# Tuning a nanobody against the acetyltransferase YjcF

The target is YjcF, a GNAT family acetyltransferase from Gammaproteobacteria.

Target sequence, possibly a single domain: MEISIGKSPELIEKAQAIRYQVFTVEQSIPNELDFDGLDIVAEHVLVKETNQAVATARLVINADGSSVMARVAVLEVYRGRGIAPLSLIS

Starting nanobody, numbered sequentially along the chain: EVQLQASGGGLVQAGGSLRLSCAASGRTPGIWATAWFRQAPGKEREFVTAIDIVSDTLSYTDSVKGRFTISRDNAKNTVYLEMNSLKPEDTAVYYCATTRTYPPGGGLYESDYDYWGQGTQVTVSS

The predicted pose of the binder on its target:
Amino acid sequence: MEISIGKSPELIEKAQAIRYQVFTVEQSIPNELDFDGLDIVAEHVLVKETNQAVATARLVINADGSSVMARVAVLEVYRGRGIAPLSLIS
Amino acid sequence: EVQLQASGGGLVQAGGSLRLSCAASGRTPGIWATAWFRQAPGKEREFVTAIDIVSDTLSYTDSVKGRFTISRDNAKNTVYLEMNSLKPEDTAVYYCATTRTYPPGGGLYESDYDYWGQGTQVTVSS
């Protein structure tokens, strides 16, 4: 299992694809609610298993220096394999 | 919602090279994979190559391996197909296609893709 964290365009692009699949396709959340314009300024977590990205989360730093983890998404085929949100916290 | 514009086709001599472009516009955040398919006269449309953006996996049909290269420039929302050592058998209309959903066929099948470009003609003369 490999974890990447950053703001690179490549990470953002992968995070957006996973979130679109989970939130919009699976959960019917309007795309405009997921894609709110903050992706370019946020940190993104990407979790890979055997070179396949399987999960993501978004970290936004508040003005007071605290961070908020949100937009946690795990691809359906990998749910229940212990890939879960605990790996996203590290 | 995603519009694709394929371009860069033309007439070349056998052994020549072309670079095709597939530019995406519209609601492009969330693209999962992009592929090139081709259709020669009188034949069914066939898979050529794909890039899975989420996994960084590149796929090629056997007949183009070593001659064709797919690549991506995410700043321009554009996928390229570099075609080298072209053969008359490569003559076809080349279509790019994309999906914003997980491709259940691994990106190898037309049914994996929701959005299609108009196509660009590639003609390789002997």
């Amino acid at each position: 299992m490999e974890i990447s964290i950053g703001k690179s365009p490549e990470l953002i692009e992968k995070a957006q694809a996973i979130r679109y699949q989970v939130f919009t396709v699976e959960q019917s959340i309007p795309n405009e609610l997921d894609f709110d314009g903050l992706d370019i300024v946020a940190e993104h977590v990407l979790v890979k298993e055997t070179n396949q990205a399987v999960a993501t989360a978004r970290l936004v730093i508040n003005a007071d220096g605290s961070s908020v983890m949100a937009r946690v998404a795990v691809l359906e085929v990998y749910r229940g394999r212990g890939i879960a949100p605990l790996s996203l916290i590290s | 919602e995603v519009q694709l514009q394929a371009s860069g086709g033309g007439l070349v001599q056998a052994g020549g090279s072309l670079r095709l472009s597939c530019a995406a516009s519209g609601r492009t955040p969330g693209i999962w994979a992009t592929a090139w398919f081709r259709q020669a006269p009188g034949k069914e449309r066939e898979f050529v190559t794909a890039i899975d953006i989420v996994s960084d996996t590149l796929s090629y049909t056997d007949s183009v391996k070593g001659r064709f290269t797919i690549s991506r420039d995410n700043a321009k929302n554009t996928v390229y197909l570099e075609m080298n050592s072209l053969k008359p058998e490569d003559t076809a209309v080349y279509y790019c296609a994309t999906t914003r959903t997980y491709p259940p066929g691994g990106g190898l099948y037309e049914s994996d893709y929701d959005y299609w470009g108009q196509g660009t003609q590639v003609t390789v003369s002997s």

All structures and outcomes here are computed rather than measured, and real binding may differ.

## 1. R100->Q

For predicted binding, is the R100->Q mutant an upgrade or a downgrade?

Result: A downgrade.

In the binder's CDR3 loop, R100 rests against target Y20 and hydrogen-bonds to target N31. Glutamine keeps the Y20 contact but gives up both the bond and the positive charge, either of which could matter. The starting design remains the parent sequence, the best so far and the base for the next mutant.

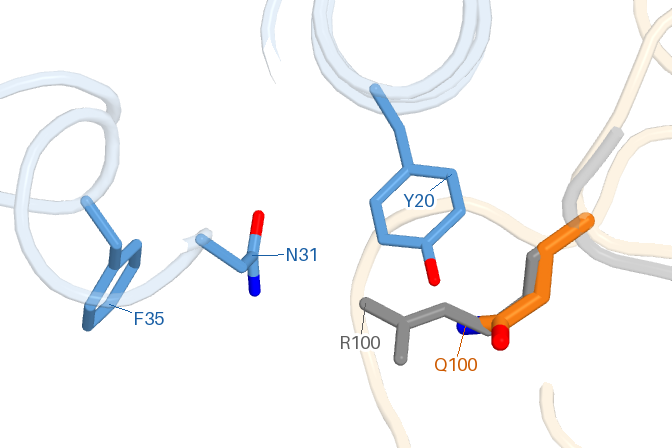
R100->Q, with the old side chain in gray, the new one in orange, and target Y20, N31 and F35 in blue. The close-ups each come from a single predicted structure, whose polar contacts are dashed; the discussion ignores those that don't recur across predictions.

## 2. P29->T and I31->L

Does pairing P29->T with I31->L help or hurt predicted binding?

Result: It hurts badly.

In CDR1, P29 leans on target F35, while I31 only grazes target A17. The mutant cannot be placed reliably on the target. Proline's rigidity may help shape the loop, but neither replacement can be blamed alone.

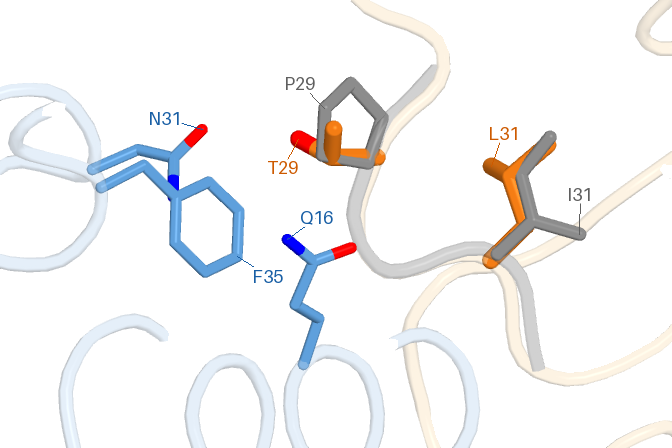
P29->T and I31->L, with target Q16, N31 and F35.

## 3. I53->E and D56->E

What is the computed verdict on I53->E with D56->E?

Result: Strongly detrimental.

In CDR2, I53 lies against target E13 and makes a backbone hydrogen bond to target K14. Binder D56 forms salt bridges with target K14 and K48, close to the target's acidic E10. No dependable binding pose emerges for the mutant. A new negative charge beside E13 is one plausible cause, though the longer acid at 56 may contribute.

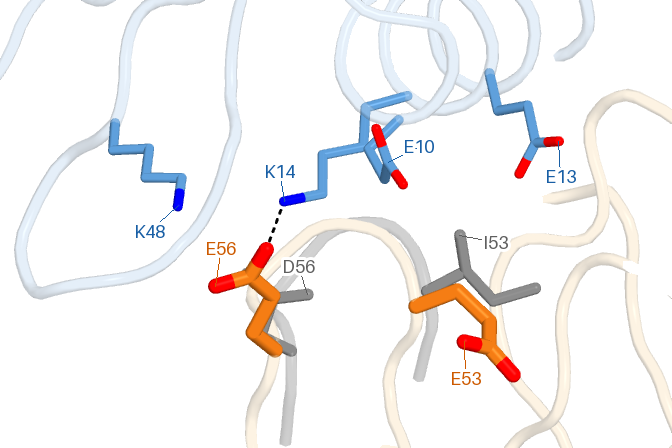
I53->E and D56->E, with target E10, E13, K14 and K48.

## 4. D56->Y

Suppose D56->Y is introduced. Is binding predicted to drop?

Result: Yes, steeply.

Tyrosine removes the like charge near target E10, but cannot form salt bridges with target K14 and K48. The pose becomes uncertain, suggesting that a bulky, neutral ring suits this lysine pair poorly.

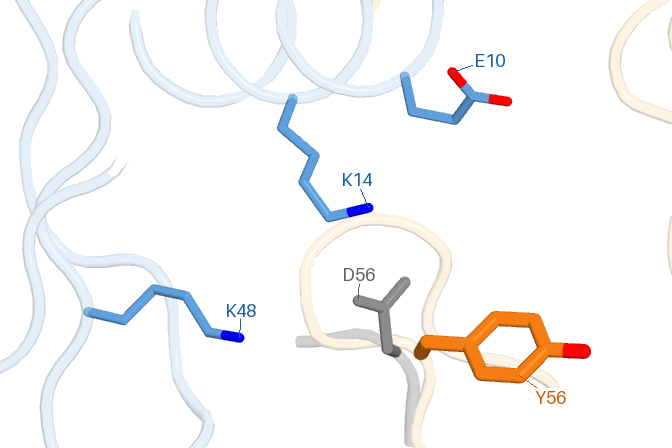
D56->Y, with target E10, K14 and K48.

## 5. W32->H

Does W32->H bring stronger predicted binding than the parent sequence?

Result: No, it weakens greatly.

W32 in CDR1 spreads its broad ring across target A17, Q21 and L75. Histidine is smaller and more polar, so it probably cannot cover this largely nonpolar patch. The mutant has no convincing placement.

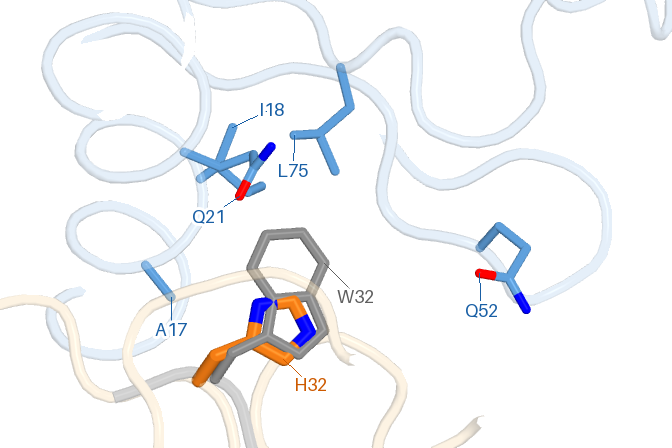
W32->H, with target A17, I18, Q21, Q52 and L75.

## 6. V54->Y

Is V54->Y an upgrade or a downgrade for modelled binding?

Result: A large downgrade.

V54 in CDR2 nestles against target I18 and A53. With tyrosine there, the complex is no longer predicted with confidence. A spot that fits valine may lack room for an aromatic ring.

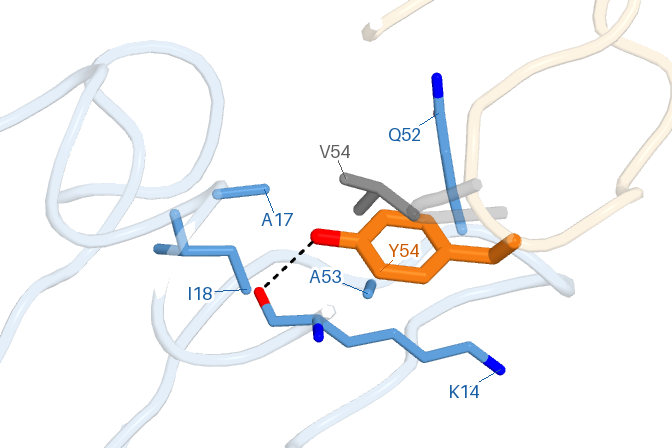
V54->Y, with target K14, A17, I18, Q52 and A53.

## 7. P29->L and W32->V

Are P29->L and W32->V together expected to help or hurt?

Result: They hurt severely.

This mutant alters the binder's contact with target F35 and its cover over target A17, Q21 and L75, and no reliable pose remains. Valine is hydrophobic but probably too small to stand in for tryptophan, although its effect is not isolated here.

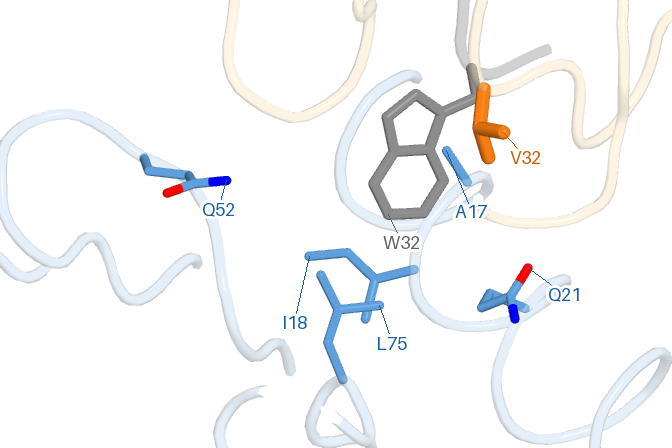
W32->V, with target A17, I18, Q21, Q52 and L75.

## 8. I53->V

What is the predicted verdict on I53->V?

Result: Neutral.

Valine preserves both the contact with target E13 and the backbone hydrogen bond to target K14. Isoleucine's extra carbon appears dispensable, but removing it gains nothing, so the parent sequence stays.

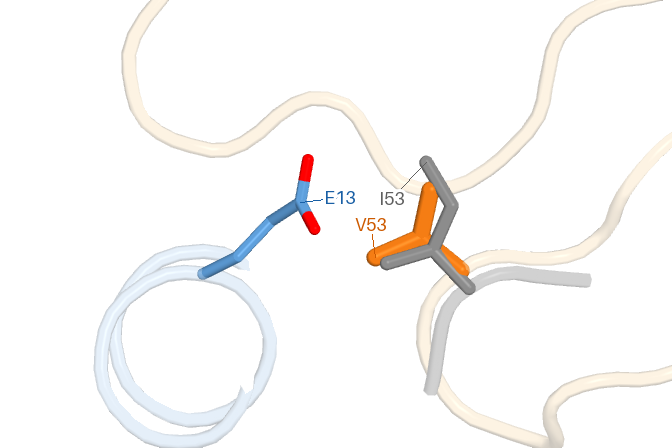
I53->V, with target E13.

## 9. I31->W and D56->H

Suppose I31->W and D56->H are introduced. Is binding predicted to drop?

Result: No, it is predicted to stay about level.

Binder W31 only brushes target E13, and H56 trades the salt bridges for a light touch on target K14. The binder shifts: its R27, P29 and T101 lose target E32, F35 and V25, respectively. In exchange, its V54 meets target K14, and its S55 hydrogen-bonds to target K48 and Q52. These gains may offset the losses. Neither replacement is kept.

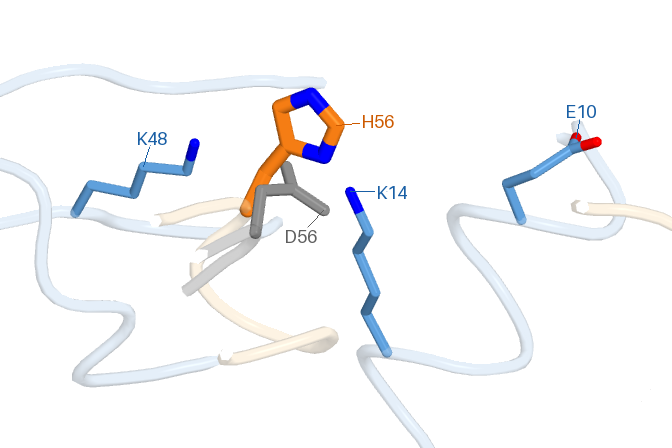
D56->H, with target E10, K14 and K48.

## 10. S55->N and T101->S

Do S55->N and T101->S bring stronger predicted binding than the parent sequence?

Result: Yes, and both are carried forward.

In CDR2, S55 hardly reaches target N51 and Q52. The longer asparagine lies against Q52, makes a backbone hydrogen bond to N51, and bonds to the backbone of target A53. In CDR3, serine loosens the contact that T101 has with target V25. The new polar network is the likelier source of the gain, but the two replacements are not tested separately.

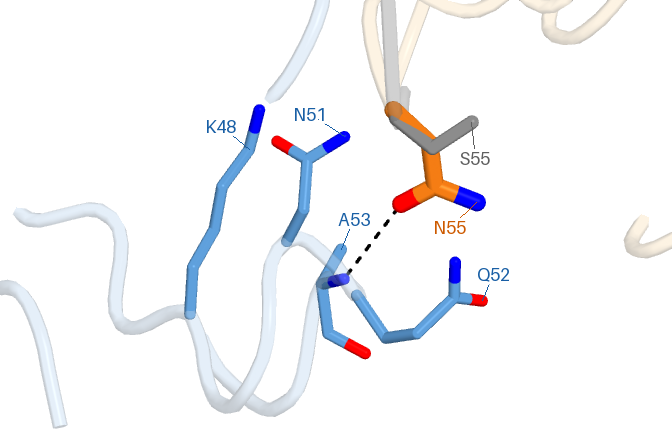
S55->N, with target K48, N51, Q52 and A53.

## 11. W32->Y and T57->Y

For predicted binding, is W32->Y with T57->Y an upgrade or a downgrade?

Result: A major downgrade.

Binder W32 covers target A17, I18, Q21 and L75, whereas tyrosine retains only A17. In CDR2, T57 skims target N51, and Y57 finds no consistent partner. Hydrogen bonds from binder N55 and R100 to target N51 and N31 also vanish, though binder I53 gains contact with target E13. Reduced coverage at 32 is a likely, unproven cause.

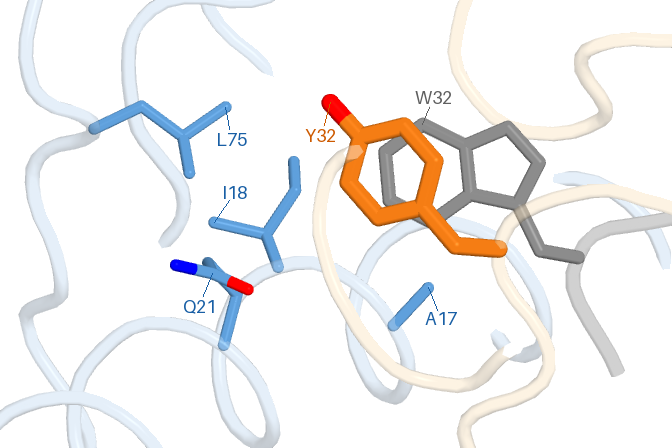
W32->Y, with target A17, I18, Q21 and L75.

## 12. R100->K

Does R100->K help or hurt modelled binding?

Result: It helps, and joins the parent sequence.

Lysine stays against target Y20 but loses the hydrogen bond to target N31, while binder N55 loses its bond to target N51. The contacts alone do not explain the gain. Since glutamine also loses the N31 bond and fares worse, a long, positively charged side chain may matter more than that bond.

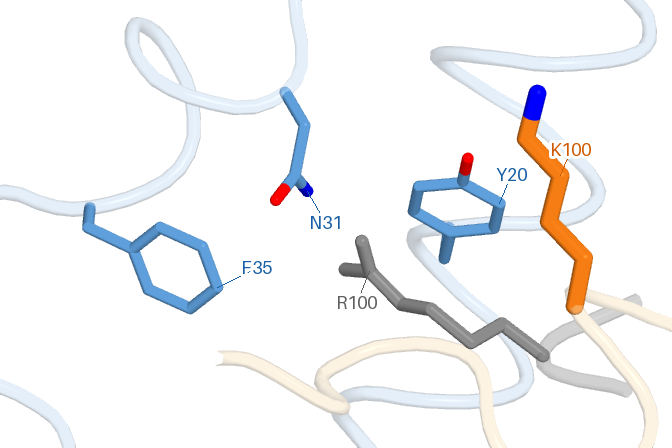
R100->K, with target Y20, N31 and F35.

## 13. I53->E

What is the computed verdict on I53->E alone?

Result: Detrimental.

In this parent sequence, I53 sits only lightly against target E13 and K14. Glutamate keeps just the faint K14 contact, and binder P29 loses target F35. Repulsion from E13 or the loss of a nonpolar side chain could be responsible.

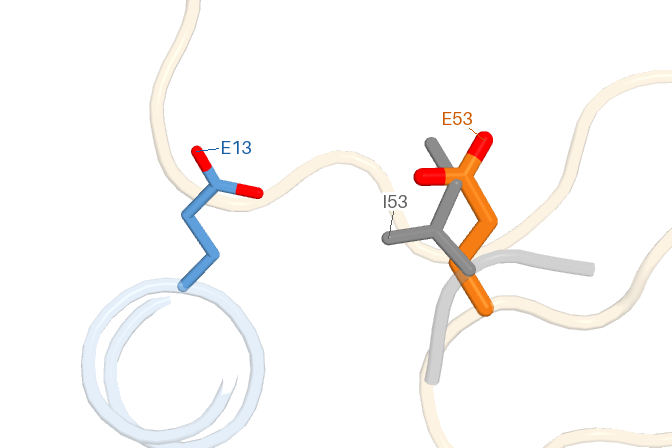
I53->E, with target E13.

## 14. P29->H and I53->E

Suppose P29->H accompanies I53->E. Is binding predicted to drop?

Result: Yes, sharply.

Binder P29 now shares a backbone hydrogen bond with target A17 and contacts target Y20, N31 and F35. Histidine retains only F35, and E53 again just grazes target K14. The salt bridge between framework R72 and target E13 breaks, and new backbone bonds from binder G30 and V54 to target E13 and K48 do not compensate. The drop exceeds that of I53->E alone, suggesting that histidine adds its own cost.

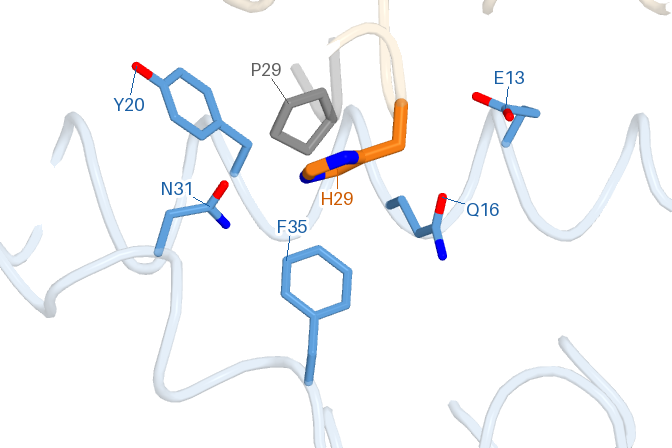
P29->H, with target E13, Q16, Y20, N31 and F35.

## 15. I53->Q

Does I53->Q bring stronger predicted binding than the parent sequence?

Result: No, it weakens.

Like glutamate, glutamine loses the light contact with target E13 and only brushes target K14. Because it is uncharged, repulsion cannot explain both results. Together with valine's tolerance, this suggests a preference for a branched, nonpolar side chain.

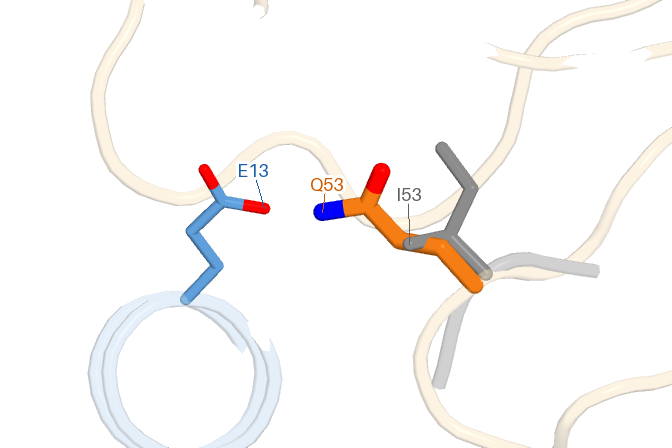
I53->Q, with target E13.

## 16. G30->W

Is G30->W an upgrade or a downgrade for predicted binding?

Result: An upgrade, and it is carried forward.

With no side chain, G30 in CDR1 scarcely meets target A17 and Y20. Tryptophan stretches along the target helix over E13, Q16, A17 and Y20, and reaches the target's loop residue F35. Binder P29 gives up F35, while binder I31 gains a backbone hydrogen bond to E13. The large ring probably buries surface that glycine leaves underused.

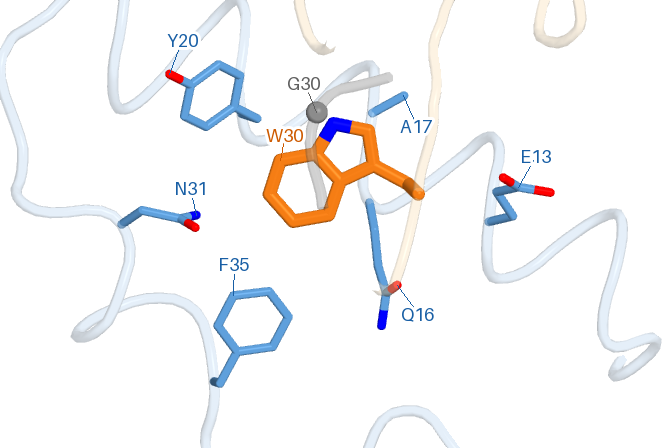
G30->W, with the old binder laid onto the new pose beside target E13, Q16, A17, Y20, N31 and F35.

## 17. V54->I

Is V54->I expected to help or hurt binding?

Result: It hurts greatly.

Isoleucine keeps valine's contact with target I18 and adds target K14 and A17. However, binder W30 and I31 lose their hold on target E13, and binder N55 loses a backbone hydrogen bond to target K48. Even one extra carbon may wedge neighboring contacts apart, which fits the tyrosine result.

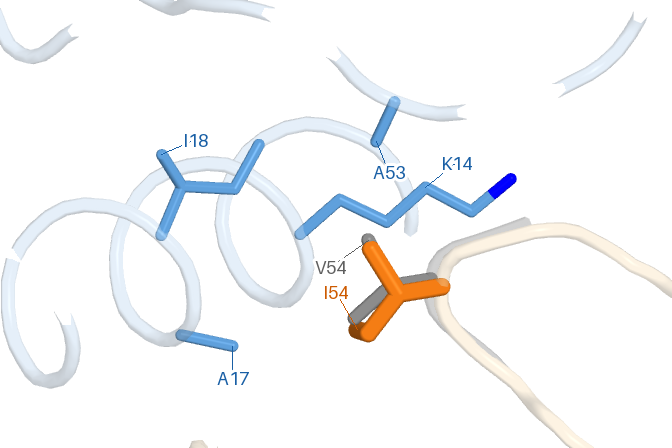
V54->I, with target K14, A17, I18 and A53.

## 18. P29->E

What is the predicted verdict on P29->E?

Result: Neutral, so proline stays.

Both side chains merely skim target E13 and Q16. With binder W30 now covering target F35, position 29 seems to matter less than it does in earlier parent sequences.

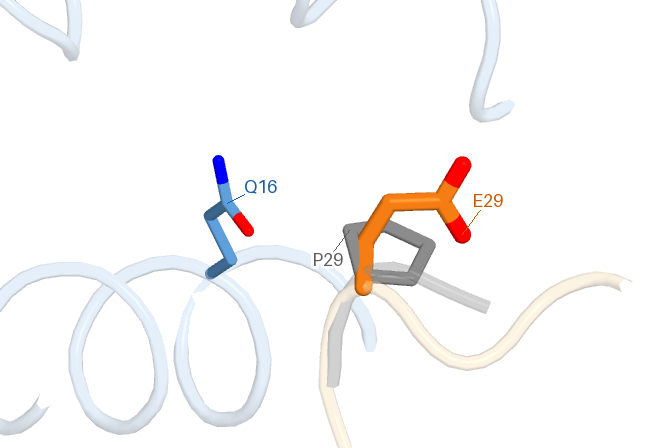
P29->E, with target Q16.

## 19. I31->L and K100->N

Suppose I31->L and K100->N are introduced. Is binding predicted to drop?

Result: Yes, and neither is kept.

Binder L31 retains the backbone bond to target E13, and N100 still meets target Y20, but binder N55 loses its bond to target K48. A cost from removing the charge at 100 would fit the glutamine result, though leucine may share the blame.

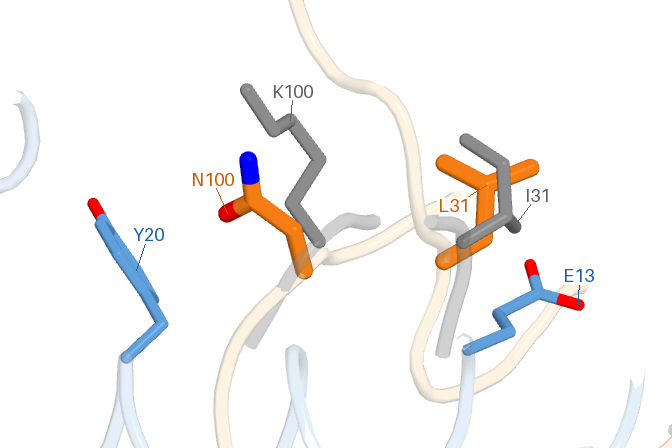
I31->L and K100->N, with target E13 and Y20.

## What this target wants from a binder

The best design carries G30->W, S55->N, R100->K and T101->S. It has a confidently modelled interface and is predicted to bind far better than the starting nanobody.

Final sequence: EVQLQASGGGLVQAGGSLRLSCAASGRTPWIWATAWFRQAPGKEREFVTAIDIVNDTLSYTDSVKGRFTISRDNAKNTVYLEMNSLKPEDTAVYYCATTKSYPPGGGLYESDYDYWGQGTQVTVSS

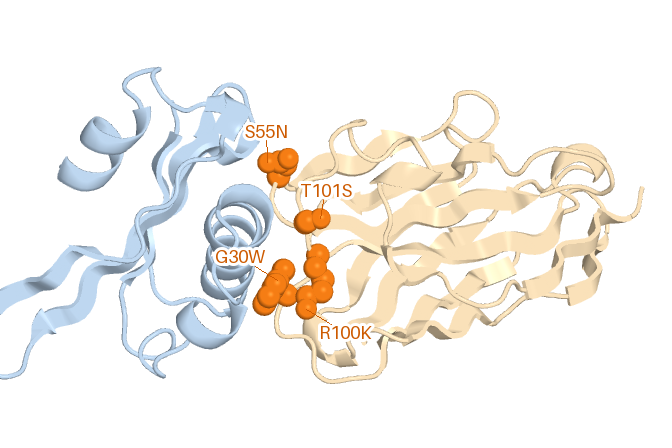
The final complex, with the target in pale blue, the binder in pale orange, and side chains that differ from the start as orange spheres.

In CDR1, the predictions favor tryptophans at 30 and 32, covering the target helix from E13 to Q21 along with nearby F35 and L75. In CDR2, they favor isoleucine or valine at 53, compact valine at 54 against target I18, and probably asparagine at 55, bonding to target K48, Q52 and A53.

Complementary charges complete the modelled interface: binder D56 pairs with target K14 and K48, and framework R72 with target E13. In CDR3, lysine is the preferred residue at 100, joining S101 against target Y20, while binder Y102 holds target Q21.

The predictions argue against smaller side chains at 32, polar ones at 53, extra bulk at 54, tyrosine at 56 and neutral amides at 100. They favor added size where it covers open target surface while leaving the main neighboring contacts in place.